Engineer: The target is the STAS/SEC14 domain-containing protein from Plesiocystis pacifica.

Target sequence: MRGEQSGTVVLDWCAPLLLIEWHGLVADMPTLTEYFDALEDTFDALDAAGERCLVLTYSDGEGRPPAHVRRYISERMKASYAQVERIRIAQAMVVLKPGVRTFMKVLGFVDARMRQPMLATMEEGRQWVRETLTAEGLPIPSSLDRPYEPPGAVGT

Starting minibinder: MRFDLDDIDDNIRAILKLAADEDDDEDDIEDDFEFVLFFLSKGPENNWPLQFLLFIILSNIDS

Backbone model:
């Protein structure tokens, strides 16, 4: 699997972990629609099975989508927030850009509703997943036994 | 301290203006702001949409 030259989004289900990775700027509306449809299908399946999940979201912070794309993303997230609230056990973010990470941490300090783990590396994020699943008494997926390999590293 | 708990709306608006690029007009920033406030009103313990939305809005901060 080769990554595209522009941004990509990876949705990976490693029960009970949902891994979401944003690499580069994803501003292509068909790609975003496929992502949100796949995400909705995943949550619908968990909902039907009465299952919940842990979410880890990664972003390299490369690029800001144009306003119409941000509105579309916001609208799709608005449509699904109640389902996500039922299904999600906990969530953390891996943010490579330190300025973005710092602003998100500051927001979590001034408003507890915005507080969640903001981590610098995927290894830190994966460690948070292990600790959280252990605390919840849930199985740790075997995919976490190997070092993280970002998309594109495989083809080089 | 750059932020004050009594002025959370003003702090959020200031951050969104800081993150805006030359292609964003005032209506675009206001749309971002209204979506942030919507998710704040909905998420007492679950702010998944808010955190990710702020993430993509703030991507320019380090550029």
């Amino acid at each position: 699997m080769r990554g595209e030259q522009s941004g990509t989004v990876v949705l990976d289900w490693c029960a009970p972990l949902l891994l979401i990775e944003w690499h580069g700027l994803v501003a292509d509306m068909p790609t975003l629609t496929e992502y949100f449809d796949a995400l909705e299908d995943t949550f619908d399946a968990l909902d039907a099975a009465g299952e919940r999940c842990l979410v880890l979201t990664y972003s390299d912070g490369e690029g800001r989508p144009p306003a119409h794309v941000r509105r579309y993303i916001s609208e799709r997230m608005k449509a699904s927030y109640a389902q996500v609230e039922r299904i999600r056990i906990a969530q953390a973010m891996v943010v490579l850009k330190p300025g973005v990470r710092t602003f998100m941490k500051v927001l979590g300090f001034v408003d507890a509703r915005m507080r969640q783990p903001m981590l610098a590396t995927m290894e830190e994020g994966r460690q948070w997943v292990r600790e959280t699943l252990t605390a919840e008494g849930l199985p740790i997926p075997s995919s976490l036994d190997r070092p993280y390999e970002p998309p594109g590293a495989v083809g080089t | 301290m750059r932020f004050d708990l009594d002025d959370i709306d003003d702090n959020i608006r200031a951050i969104l203006k800081l993150a805006a690029d030359e292609d964003d007009d005032e209506d675009d920033i206001e749309d971002d702001f209204e979506f942030v406030l919507f998710f704040l009103s909905k998420g007492p313990e679950n702010n998944w949409p808010l955190q990710f939305l702020l993430f993509i809005i703030l991507s320019n901060i380090d550029s």

Analyst: Every structure and outcome here comes from comparing computed predictions, and none is measured.

Engineer: P49Y changes a proline in the binder's third helix that rests against target Met77 and Tyr81. What is the binding outcome?

Analyst: Predicted binding improves, so P49Y enters the baseline. Tyrosine keeps both contacts, reaches target Val84 and hydrogen-bonds to Ser80. Its longer side chain probably covers more of this helical face while placing a hydroxyl beside a polar partner.

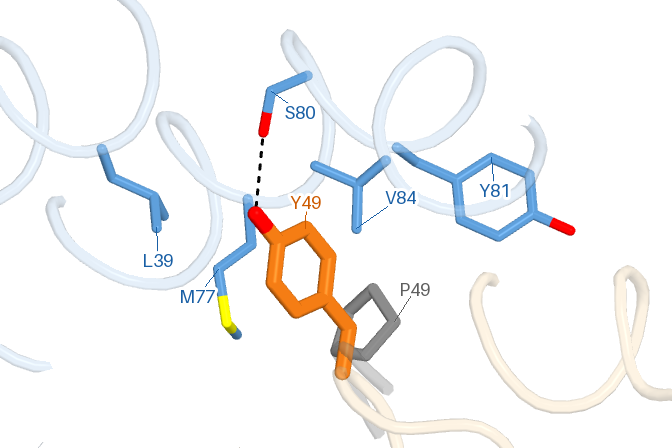
P49Y near target Met77, Ser80, Tyr81 and Val84, with the old side chain gray, the new one orange and target residues blue. Here and below, any dashes link polar atoms that lie close in one sampled model; the description keeps to bonds found in a majority of the models.

Engineer: In the binder's first helix, Ile8 touches target Asp111. Rank I8Q against the baseline.

Analyst: They look equivalent in the prediction, so Ile8 stays. Glutamine adds a hydrogen bond to Asp111, but that may only replace bonds both groups could make with water.

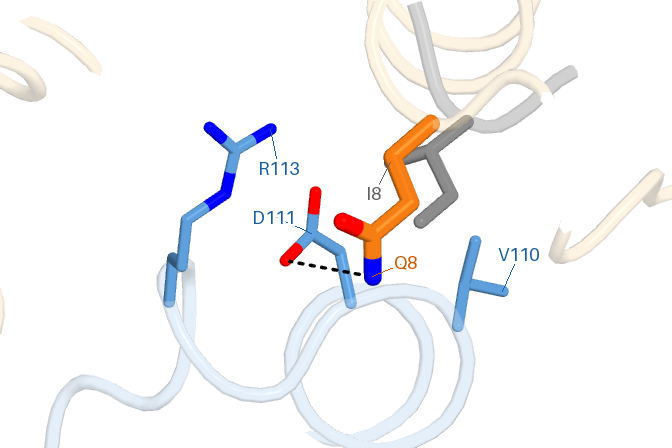
I8Q beside target Val110, Asp111 and Arg113.

Engineer: Binder Lys42 contacts target Tyr81, binder Leu53 grazes Ser74 and Met77, and binder Asp62 meets Lys97 and hydrogen-bonds to the Gly99 backbone. Does K42F+L53V+D62Y improve binding?

Analyst: No, predicted binding declines, and the set is dropped. Phe42 keeps target Tyr81 and Val53 sits against Met77. Tyr62 reaches target Phe103 but gives up Lys97 and the hydrogen bond. Any of the three substitutions could be responsible.

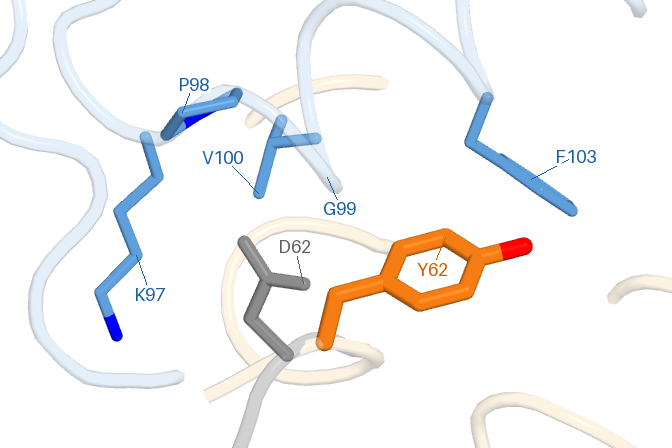
D62Y near target Lys97, Gly99 and Phe103.

Engineer: The binder's last residue, Ser63, has no lasting target contact. What does S63W do?

Analyst: Predicted binding is unchanged, and serine stays. Tryptophan lies against target Gly99 while binder Asp62 loses its contacts, so the tail may simply trade one foothold for another.

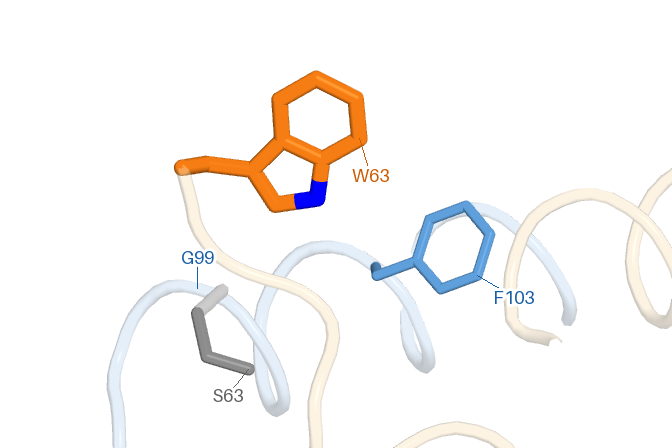
S63W near target Gly99 and Phe103, with the old binder laid onto the new pose.

Engineer: Phe35, in the binder's second helix, lies on target Ser74 and Glu75. Which binds more strongly, F35H or the baseline?

Analyst: Neither, by the prediction, so Phe35 remains. Histidine keeps Ser74 and hydrogen-bonds to Glu75. This polar stretch of the target seems to accept either ring.

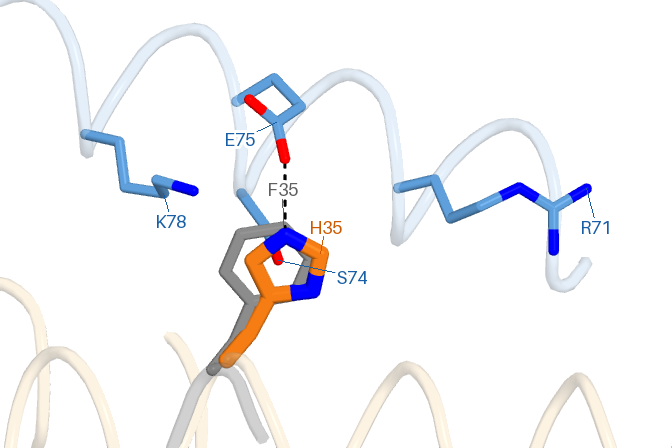
F35H beside target Arg71, Ser74, Glu75 and Lys78.

Engineer: One turn along, binder Phe39 packs against target Met77, Lys78 and Tyr81. Is F39W an improvement?

Analyst: No, modelled binding weakens, and we keep phenylalanine. Tryptophan touches the same three residues, but binder Trp48 loses its hydrogen bond to target Thr57, and binder Phe35 leaves Glu75. The larger ring may disturb its neighbours without gaining a partner.

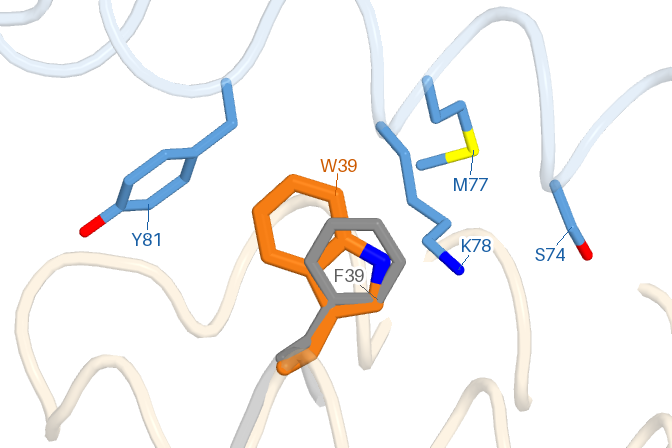
F39W against target Met77, Lys78 and Tyr81.

Engineer: Binder Asp28 forms a salt bridge with target Arg71, and binder Leu40 touches Arg113. Binder Trp48 sits among target Ile20, Leu39, Phe43, Val55, Val84, Arg88 and Gln91, hydrogen-bonding to Thr57. Characterise D28A+L40D+W48Y.

Analyst: Predicted binding is impaired, so none is kept. Ala28 loses the salt bridge, while Asp40 gains one with target Arg113 but approaches the like-charged Asp111. Tyr48 shifts toward target Met77 and Ser80, and binder Tyr49 loses its own Ser80 bond. Vacating the tryptophan's pocket is a plausible cost, though this variant doesn't isolate it.

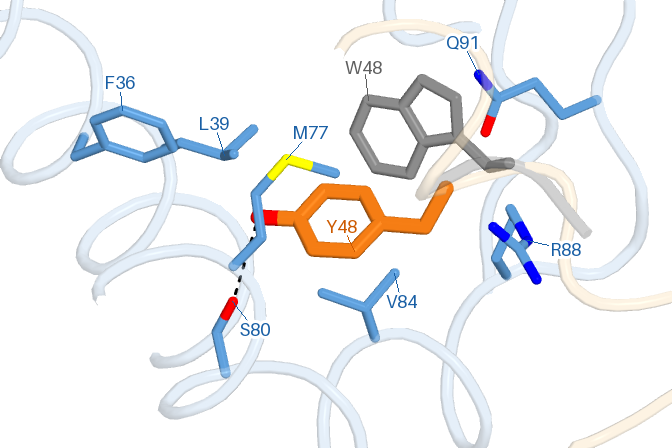
W48Y among target Leu39, Met77, Ser80, Val84, Arg88 and Gln91.

Engineer: Binder Ala20 only brushes target Arg64, Leu53 is still loosely against target Ser74 and Met77, and Asp62 meets target Lys97 and Gly99. How does A20V+L53F+D62L rank?

Analyst: The baseline is predicted to bind far more strongly, and it stands. Val20 remains marginal, Phe53 lies on target Ser74, and Leu62 keeps Gly99 without the hydrogen bond or Lys97. Binder Asp21 also loses a salt bridge to target Arg64. Crowding at 53 or the lost charge at 62 might contribute, but the effects are entangled.

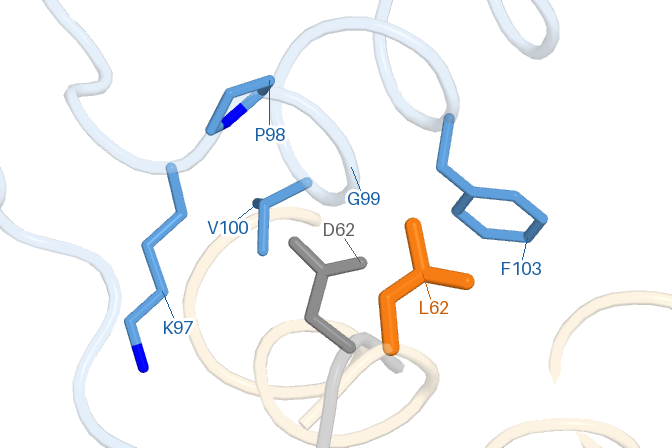
D62L near target Lys97, Gly99 and Phe103.

Engineer: Binder Lys42 leans on target Tyr81 and bonds to it through the backbone. Does K42R improve binding?

Analyst: No, predicted binding is on a par, so lysine stays. Arginine keeps the packing without that bond, suggesting that either long side chain can cover the ring.

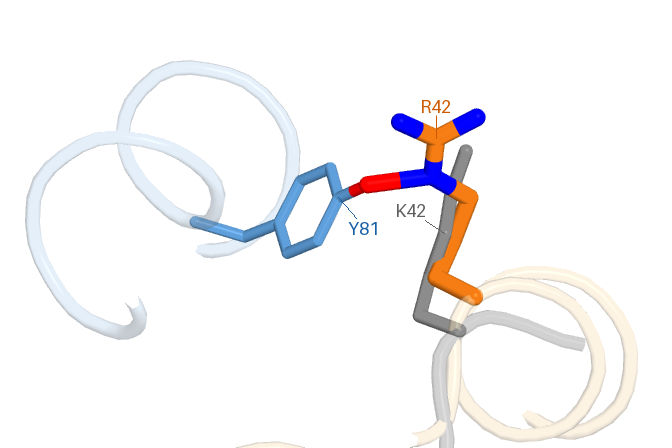
K42R beside target Tyr81.

Engineer: Asn47, in the loop before the binder's third helix, skims target Arg88, Gln91 and Gln116. What comes of N47I?

Analyst: Computed binding is unchanged, and it isn't adopted. Isoleucine settles against target Met114 and Gln116, but binder Leu54 loses Met114, so the gain may be cancelled.

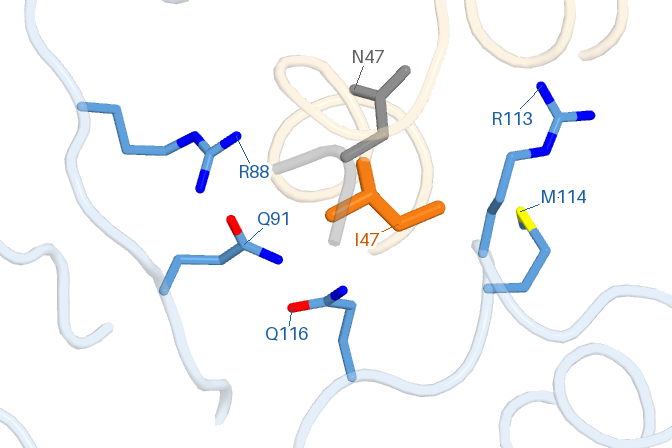
N47I near target Arg88, Gln91, Met114 and Gln116.

Engineer: Binder Tyr49 covers target Met77, Tyr81 and Val84 and bonds to Ser80. Rank Y49R against the baseline.

Analyst: The prediction makes them equivalent, and tyrosine stays. Arginine loses Tyr81 but keeps the rest. Both residues offer what proline lacked, so reach and a hydrogen-bonding tip seem to matter more than aromaticity.

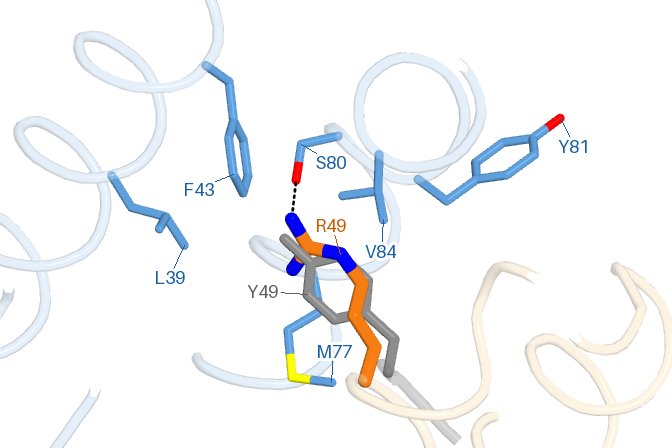
Y49R near target Met77, Ser80, Tyr81 and Val84.

Engineer: Does A20V alone, in the binder loop that brushes target Arg64, improve binding?

Analyst: No, predicted binding is level, so alanine remains. Valine hardly reaches Arg64 either. The large decline with A20V+L53F+D62L therefore probably comes from the other two substitutions or from the combination.

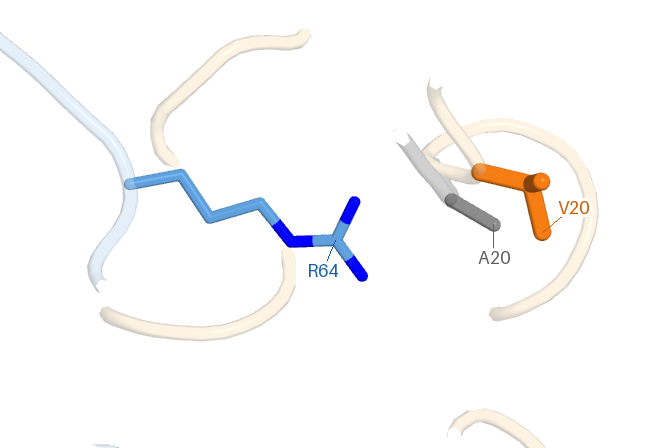
A20V near target Arg64.

Engineer: Phe55, in the binder's third helix, contacts target Ser59, Gly61, Met93, Val95, Val100 and Met104. What is the outcome of F55V?

Analyst: Predicted binding improves, and F55V joins the baseline. Valine keeps only target Met93, Val95 and Val100, while binder Leu50 gains Met114 and binder Leu18 gains Phe103. A smaller hydrophobic group may let the binder seat better, although binder Ser59 loses hydrogen bonds and the contacts don't fully explain the gain.

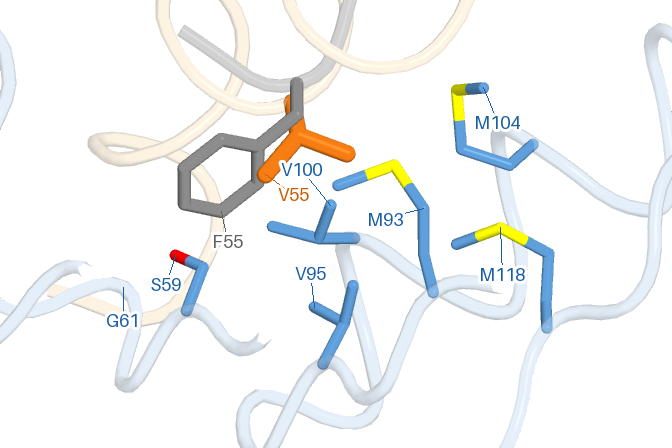
F55V among target Ser59, Gly61, Met93, Val95, Val100 and Met104.

Engineer: Binder Leu5 grazes target Val110, and binder Pro44 grazes Tyr81 and Glu85. Binder Gln51 bonds to target Gln91 and touches Met93, Met104 and Gln116. How does L5E+P44V+Q51N rank?

Analyst: The variant is predicted to be stronger, so all three carry forward. Glu5 has no stable contact and Val44 stays peripheral. Asn51 hydrogen-bonds to target Gln116 and the Arg113 backbone, and packs against Met104 and Met114. Binder Asn46 gains bonds to the backbone of target Ala112 and Arg115. A closer fit to this target loop may explain the gain, but no single substitution can be credited.

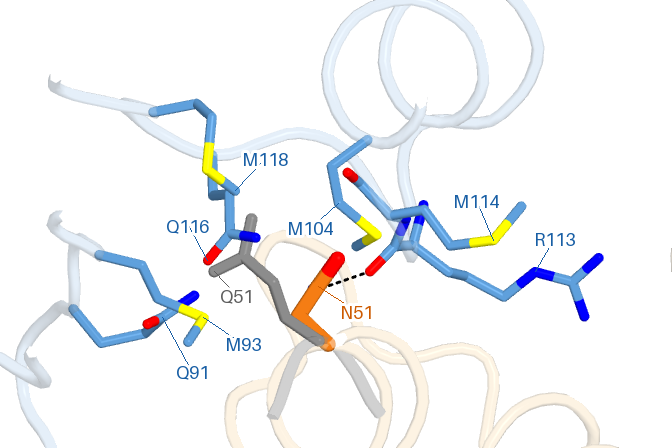
Q51N near target Gln91, Met104, Arg113, Met114 and Gln116.

Engineer: Binder Trp48 still fills the pocket around target Ile20, Leu39, Phe43 and Val55, bonding to Thr57. Does W48L improve binding?

Analyst: No, predicted binding declines, and tryptophan stays. Leucine keeps target Val55, Val84, Arg88 and Gln91 but loses Ile20, Leu39, Phe43 and the hydrogen bond. The pocket apparently needs the indole's size and perhaps its NH, which also fits the decline in the variant containing W48Y.

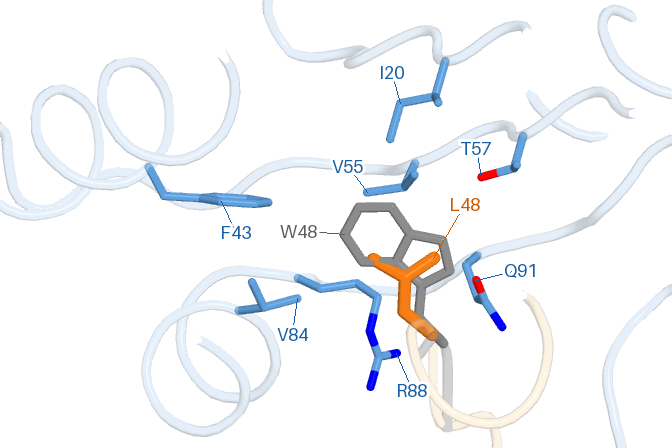
W48L among target Ile20, Phe43, Val55, Thr57 and Val84.

Engineer: Glu34, in the binder's second helix, makes no regular target contact. Characterise E34K.

Analyst: Modelled binding is unchanged, so glutamate stays. Lysine finds no partner either, probably leaving the charge reversal too distant to matter.

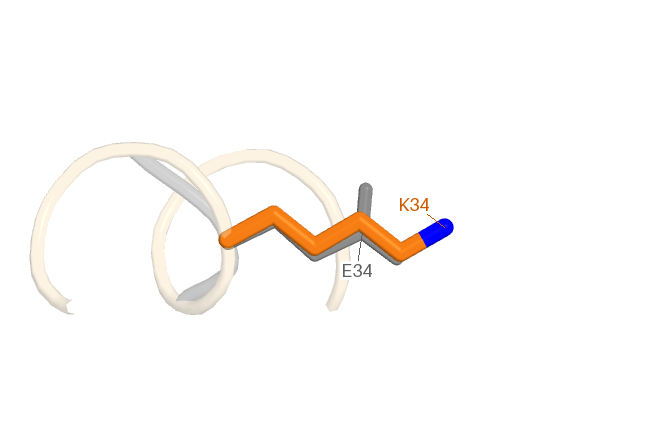
E34K, with no target residue close enough to be drawn.

Engineer: In the baseline, Leu18 of the binder's first helix has no consistent target contact. Which is stronger, L18F or the baseline?

Analyst: They are predicted to be equivalent, and leucine remains. The new ring reaches target Phe103 as binder Leu58 loses it, which looks like an even exchange.

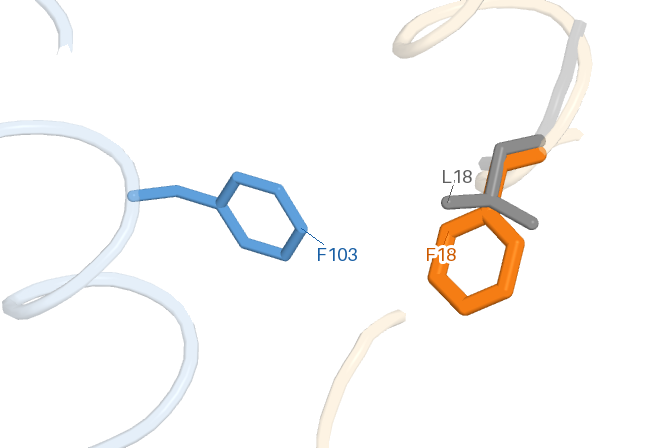
L18F beside target Phe103.

Engineer: Binder Asp31 forms a salt bridge with target Arg71. Does D31E improve binding?

Analyst: No, predicted binding is on a par, so aspartate stays. Glutamate keeps the bridge, and the flexible arginine presumably accommodates either length.

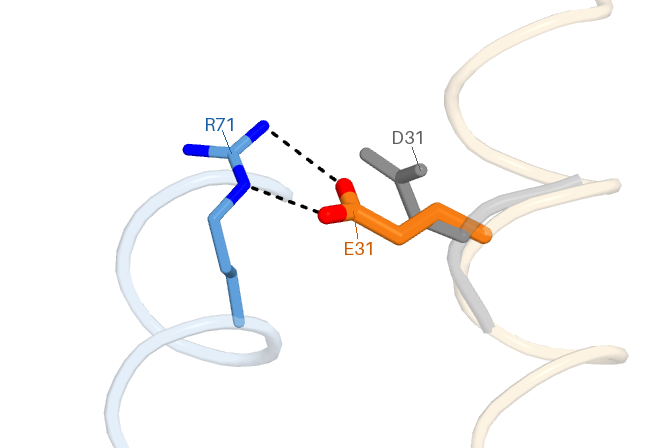
D31E beside target Arg71.

Engineer: Binder Lys42 still rests on target Tyr81. What does K42Q do?

Analyst: Predicted binding is unchanged, and lysine is retained. Glutamine makes the same contact, so the positive charge seems dispensable.

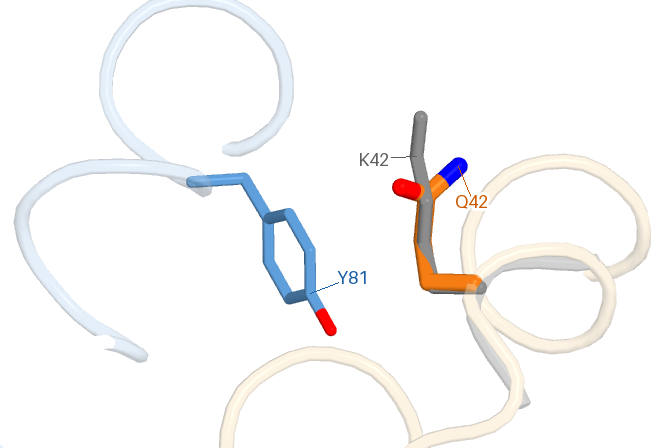
K42Q beside target Tyr81.

Engineer: Which design is best overall?

Analyst: The one carrying L5E+P44V+P49Y+Q51N+F55V. It is predicted to bind far better than the start, with a confidently modelled interface.

Final sequence: MRFDEDDIDDNIRAILKLAADEDDDEDDIEDDFEFVLFFLSKGVENNWYLNFLLVIILSNIDS

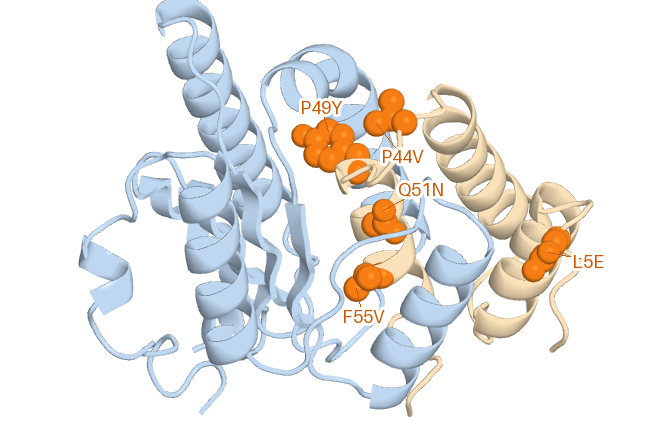
The whole final complex, with the target pale blue, the binder pale orange and side chains that differ from the start as orange spheres.

Engineer: What does this target want from a binder?

Analyst: The predictions favor a third helix whose side chains match the available space. That means tryptophan at binder position 48, filling the hydrophobic pocket and bonding to target Thr57. Position 49 suits a long residue, tyrosine or arginine, that spans target Met77 and Val84 and bonds to Ser80. At 55, valine is favored over phenylalanine against target Met93, Val95 and Val100. Binder Asn46 and Asn51 bond to the target loop from Ala112 to Gln116, though Asn51's benefit is seen only in combination.

Around that core, binder Phe39 covers target Met77 and Tyr81, and binder Asp24, Asp31 and Asp32 pair with the target's Arg64, Arg70 and Arg71. The single substitutions tried at binder positions 8, 18, 20, 31, 34, 35, 42, 47 and 63 make little predicted difference, even when they add a contact.

The predictions argue against shrinking Trp48 or enlarging Phe39. They also suggest caution about replacing binder Leu53 and Asp62 together, since both variants that do so fare worse, though each carries a third substitution.